# Designing an antibody against a Telluria AAA domain protein

The target is an AAA domain-containing protein from the Telluria group of bacteria, possibly just one domain of it. The site is a patch of loops where prolines lie among charged and polar residues.

Target sequence: MAKAKKKSSEAAVFIYGPRGVGKTKNAEALMAHYGKSQALDYDHDTKPIPQDAIIFLLEPNPNFPRAIKFEDAMREAGLVE

Starting antibody Fv: VH: QVQLTESGPGLVAPSQSLSITCTVSGFSDTYLLDHWVRQPPGKGLEWLVVIRYSGKAFYNSALKSRLSISKDNSKSQVFLKMNSLQTDDTAMYYCARADTIEYWGQGTTLTVSS VL: DIELTQSPATLSVTPGDSVSLSCRASQSVDDLLHWYQQKSHESPRLLIKYANELESGIPSRFSGSGSGTDFTLSINSVETEDFGMYFCQQVNNGRFTFGGGTKLEIK

HC and LC mark the antibody's heavy and light chains, each numbered sequentially; residues without a prefix belong to the target. All structures here are predictions, and the binding outcomes are computed from them, not measured.

At the start, HC L33, HC F58 and LC F96 gather around P62, while LC L32 and LC V91 meet P65. HC R52 forms a salt bridge with E59, and LC D31 with R66. Each variant is built on and compared with the working design, the best so far, which changes only when a variant ranks better.

## The prolines and the light-chain rim

What happens near P60 and Y16 with HC L33R + HC D99Y?

Prediction: The variant ranks far worse. HC L33 rests against P60 and P62, and HC D99 hydrogen-bonds to Y16, but their replacements give no reliable pose. A charge may suit the nonpolar proline rings poorly, though either mutation could be responsible.

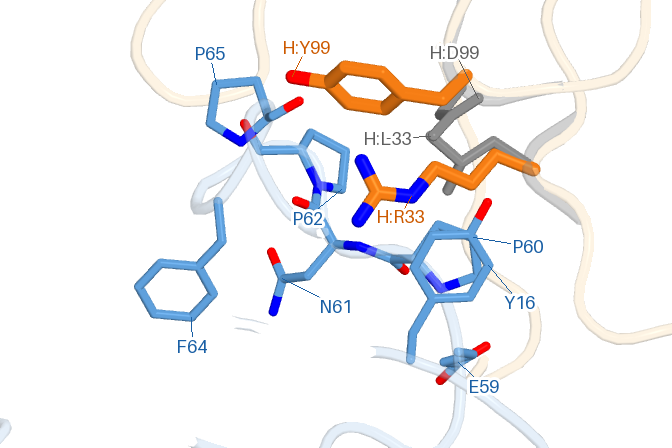
HC L33R + HC D99Y is overlaid on the earlier pose near Y16, P60 and P62, with old side chains gray, new ones orange and target residues blue. In every panel, a dashed line is a polar contact in that particular model; the text goes by what most predictions agree on, which may be fewer bonds.

What does a negative charge at the rim, LC N52D, do?

Prediction: Modelled binding is about the same. The asparagine has no steady partner, while the aspartate forms a salt bridge with K3. Exposed ion pairs often yield little because water competes for the charges, which may apply here.

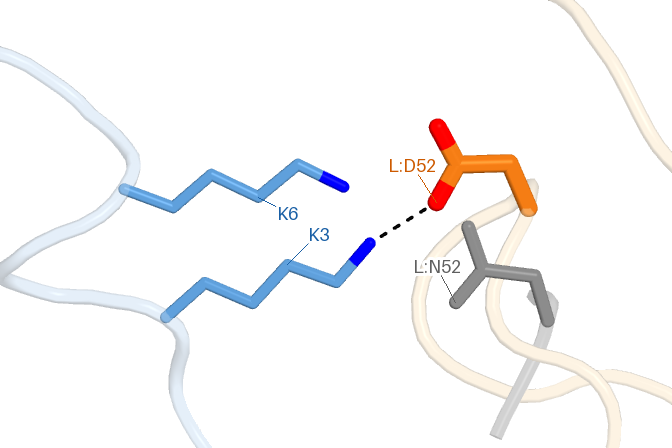
LC N52D is shown with K3 and K6.

How do the large rings of HC L33W + LC V91W fare?

Prediction: The pair is computed to be highly unfavorable. The leucine lies against P60 and P62 and the valine against P65; with tryptophans, the antibody cannot be placed with confidence. Crowding at either position is plausible.

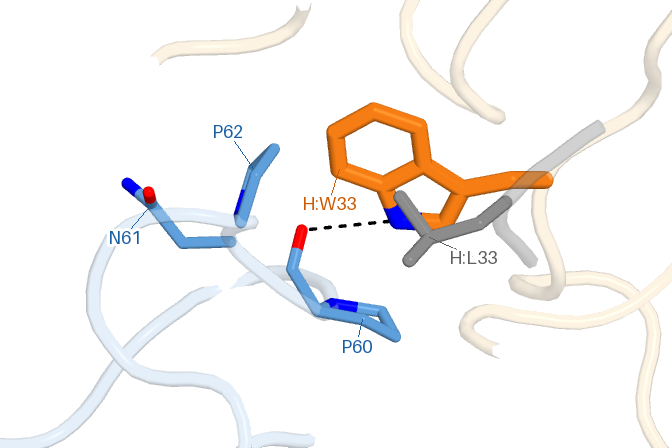
HC L33W appears beside P60, N61 and P62.

## The heavy chain along E59 to N63

What follows from HC R52Q + HC F58Y in CDR-H2?

Prediction: The modelled interaction gets stronger, and both mutations enter the working design. Glutamine gives up the salt bridge to E59 but still lies against E59, N61 and P62 and hydrogen-bonds to the P60 backbone. Tyrosine keeps a ring on P62 and adds a hydrogen bond to N63, while HC V50 also reaches P62. The salt bridge appears dispensable, although neither mutation can be credited alone.

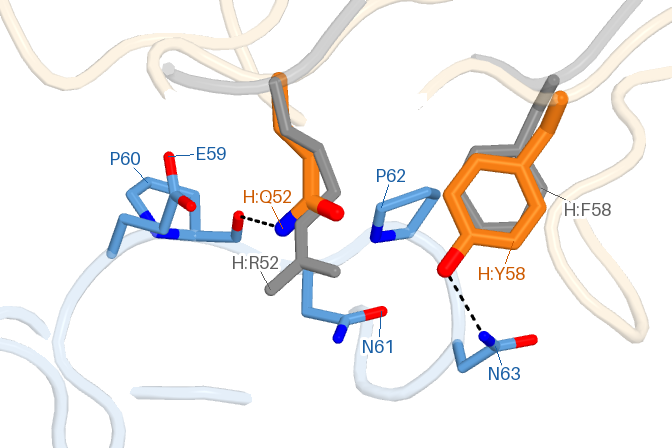
HC R52Q + HC F58Y is shown along E59 to N63.

And if those positions become HC Q52N + HC Y58L?

Prediction: Binding is expected to suffer greatly. No dependable pose remains in which to trace the former hydrogen bonds to P60 and N63. Asparagine may be too short, or leucine a poor substitute for an aromatic face against P62.

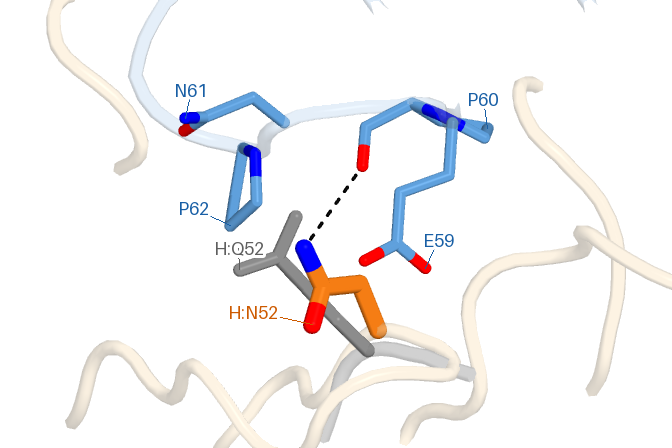
HC Q52N appears with E59 to P62.

Does moving a branch, as HC L33I does in CDR-H1, matter?

Prediction: The variant ranks worse. Isoleucine keeps P60 but trades P62 for N61, and the LC G94 backbone loses its hydrogen bond to N63. New contacts from LC Y50 to P65 and LC E53 to R66 apparently fail to compensate. Since the side chains are isomers, shape is the likely cause.

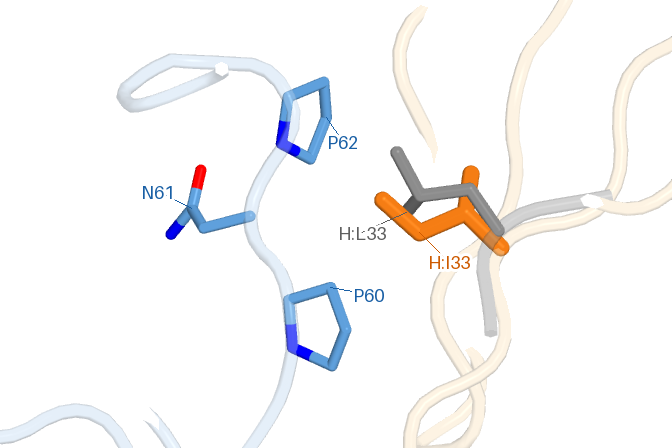
HC L33I is drawn with P60, N61 and P62.

What about an aromatic ring there, HC L33F?

Prediction: The modelled interaction gets much weaker. Leucine's fit against P60 and P62 gives way to an uncertain pose. Aromatic rings often stack well on proline, but this space may be too tight for one.

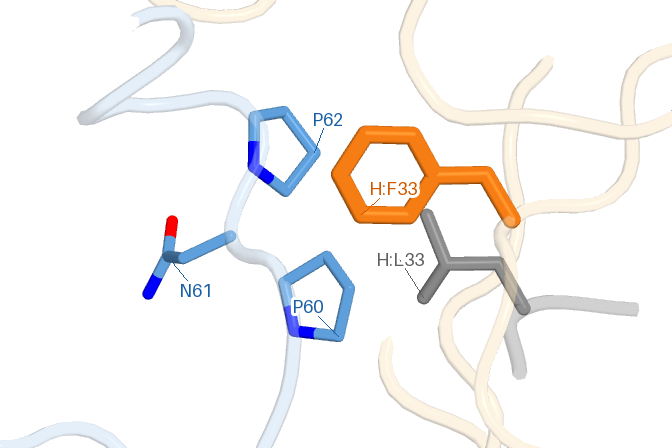
HC L33F is shown near P60, N61 and P62.

## Around P65 and R66

How does the site respond to LC L32F + LC Y50H?

Prediction: Together they are computed to be unfavorable. Phenylalanine touches P65 and R66 as leucine does, while histidine loses the tyrosine's hydrogen bond to the P65 backbone and finds no lasting partner. Elsewhere, LC D30 gains a salt bridge to R66 and LC G94 a backbone hydrogen bond to P62, so new contacts alone do not guarantee a better design.

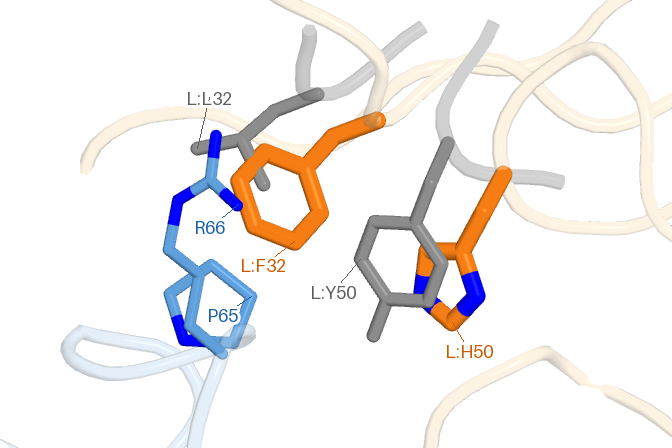
LC L32F + LC Y50H appears with P65 and R66.

What if CDR-H3 swaps an acid for a hydrocarbon, HC D99I?

Prediction: This ranks better and joins the working design. The aspartate by now only grazes Y16 and P60, whereas isoleucine settles against P65. A nonpolar side chain probably suits the proline ring and avoids the cost of drawing water away from an unpaired charge.

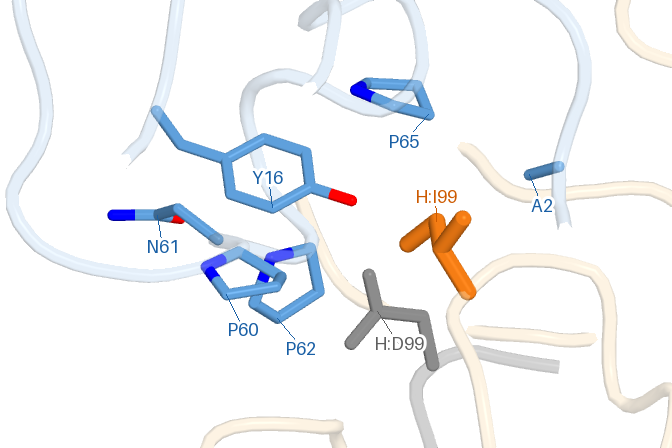
HC D99I is shown among Y16, P60, P62 and P65.

Where does LC L32F + LC N52L lead?

Prediction: Modelled binding weakens. The ring again preserves contact with P65 and R66, and LC L52, like the asparagine, has no steady partner. The contacts do not explain the drop. LC L32F is a suspect, being shared with the earlier light-chain pair, but it is not isolated.

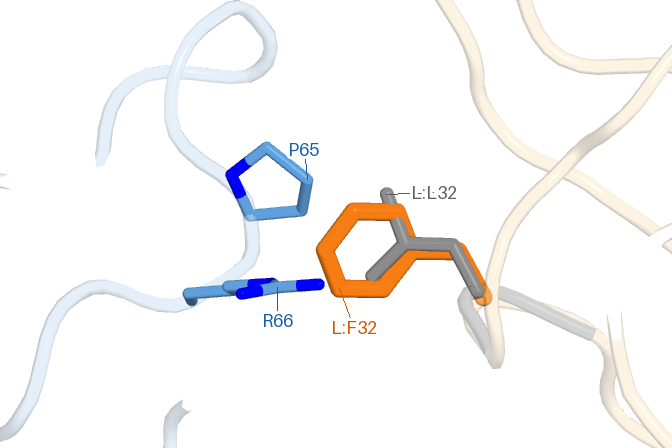
LC L32F is drawn beside P65 and R66.

## The loops around P60 and P62, and their flanks

What comes of HC Y31R + HC L33I in CDR-H1?

Prediction: The ranking hardly moves. Arginine keeps the tyrosine's contact with P18 but lets go of Y16 and P60, and isoleucine holds P60 without P62. The contacts leave unclear why the pair escapes the penalty seen earlier for HC L33I alone.

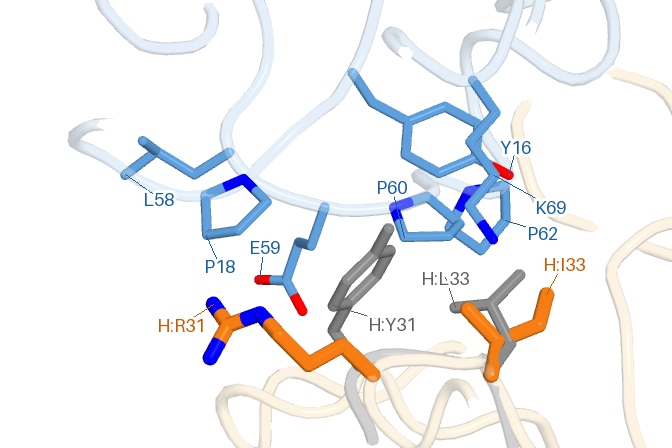
HC Y31R + HC L33I appears with Y16, P18, P60 and P62.

What does a methyl group in CDR-L3, LC G94A, change?

Prediction: It is expected to impair binding. Glycine's backbone hydrogen bond to N63 is replaced by one to the P62 backbone, and alanine touches P62 and N63. LC Y50 and LC E53 also engage R66. The contacts offer no clear cause; perhaps the loop needs glycine's flexibility.

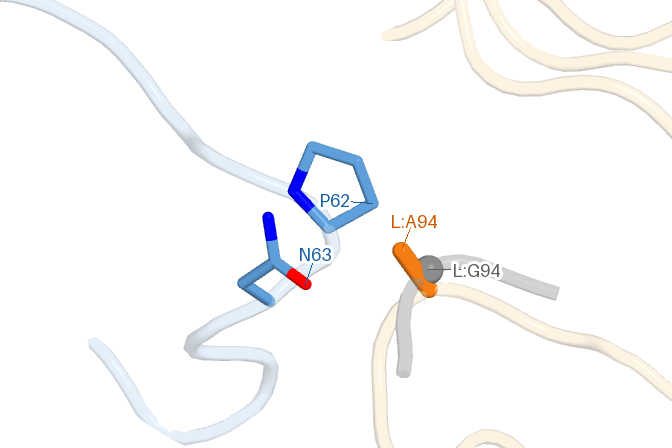
LC G94A is shown with P62 and N63.

How do the peripheral charges of HC T30K + LC N52D play out?

Prediction: The computed effect is neutral. Neither threonine nor lysine holds on to the target, and the aspartate again pairs with K3 without evident benefit.

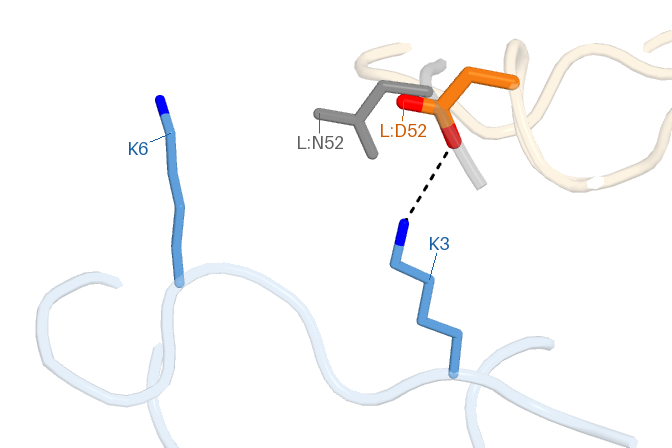
LC N52D is drawn near K3 and K6.

What should we expect from HC L33V + HC T100Q?

Prediction: The variant ranks much worse. Valine retains P60 but loses P62, and glutamine merely brushes P65 where threonine had no stable contact. LC Y50 and LC E53 pick up R66. Valine's shorter reach may be the problem, though the glutamine could contribute.

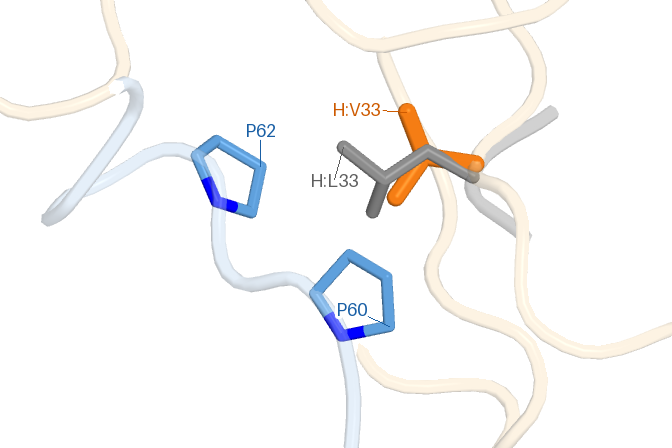
HC L33V appears beside P60 and P62.

And from HC D29G + HC L33I?

Prediction: The modelled interaction gets far weaker. Glycine removes the aspartate's salt bridge to K69, which HC Y31 now leans against, while isoleucine this time keeps P60 and P62. The lost ion pair or a looser CDR-H1 may add to any cost of isoleucine.

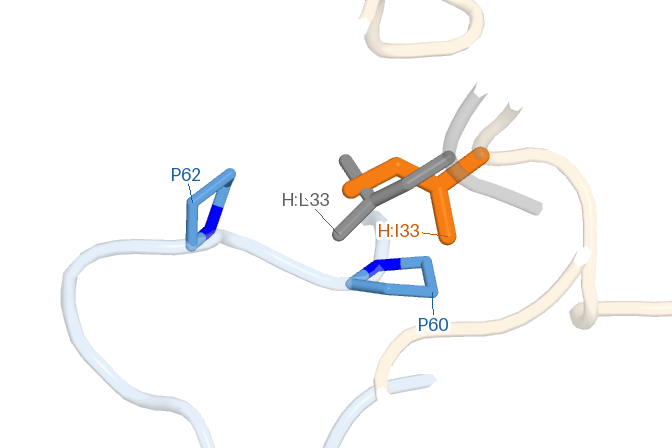
HC L33I is shown with P60 and P62.

## The light chain at P65 and CDR-H2 at P62

What happens when amides face P65, through LC Y50Q + LC V91N?

Prediction: The pair is computed to improve binding, and the working design takes up both mutations. Tyrosine's hydrogen bond to the P65 backbone and valine's packing against that proline disappear. Glutamine only skims K3 and R66, and asparagine skims P65. HC Y58 and LC G94 also lose their hydrogen bonds to N63. These thinner contacts do not account for the gain.

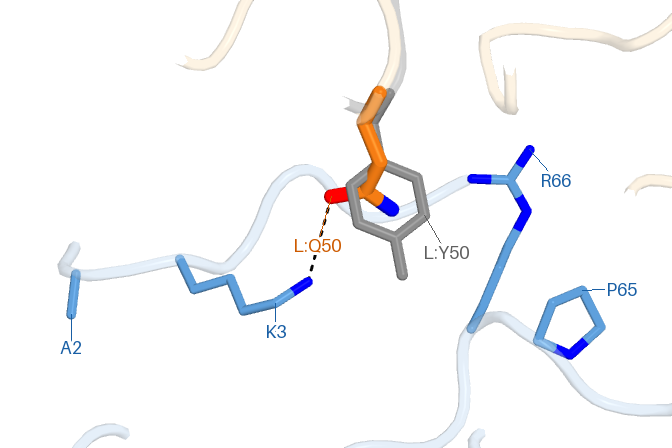
LC Y50Q appears with K3, P65 and R66.

Does removing a hydroxyl, HC Y58F, make a difference?

Prediction: Modelled binding is essentially unchanged, so tyrosine stays. Either ring covers P62, although HC V50 and HC Q52 lose touch with it in the variant. With the N63 hydrogen bond already gone, the hydroxyl seems to add little.

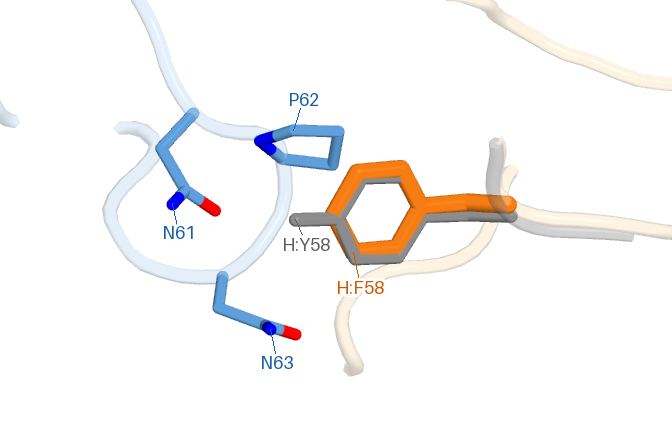
HC Y58F is drawn with N61, P62 and N63.

## The whole interface

The best design carries HC R52Q + HC F58Y + HC D99I + LC Y50Q + LC V91N. It ranks far better than the start, and its interface is predicted with confidence.

Final sequence: VH: QVQLTESGPGLVAPSQSLSITCTVSGFSDTYLLDHWVRQPPGKGLEWLVVIQYSGKAYYNSALKSRLSISKDNSKSQVFLKMNSLQTDDTAMYYCARAITIEYWGQGTTLTVSS VL: DIELTQSPATLSVTPGDSVSLSCRASQSVDDLLHWYQQKSHESPRLLIKQANELESGIPSRFSGSGSGTDFTLSINSVETEDFGMYFCQQNNNGRFTFGGGTKLEIK

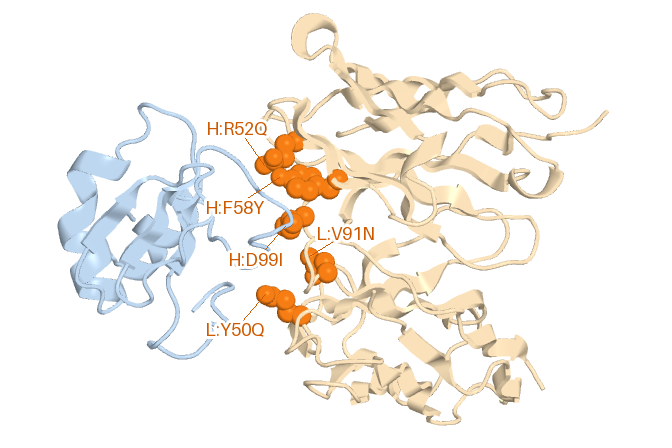
The final complex shows the target in pale blue and the antibody in pale orange, with mutated side chains as orange spheres.

The predictions favor well-fitted nonpolar side chains on the prolines: HC L33 against P60 and P62, HC V50, LC F96 and tyrosine or phenylalanine at HC 58 around P62, and HC I99 and LC L32 against P65. Polar contacts surround this core. HC Q52 hydrogen-bonds to the P60 backbone, HC S54 and the HC Y53 backbone hold E59, HC D29 pairs with K69, and LC D30 and LC D31 pair with R66. Amides at LC 50 and LC 91 are favored together, and glycine is preferred to alanine at LC 94.

Above all, the models argue against replacing HC L33, since no variant with a charged, aromatic or beta-branched residue there ranks better. Paired mutations also suggest caution about shortening HC Q52, losing the ring at HC 58, enlarging LC L32 or removing HC D29. An added salt bridge to K3 brings no predicted gain.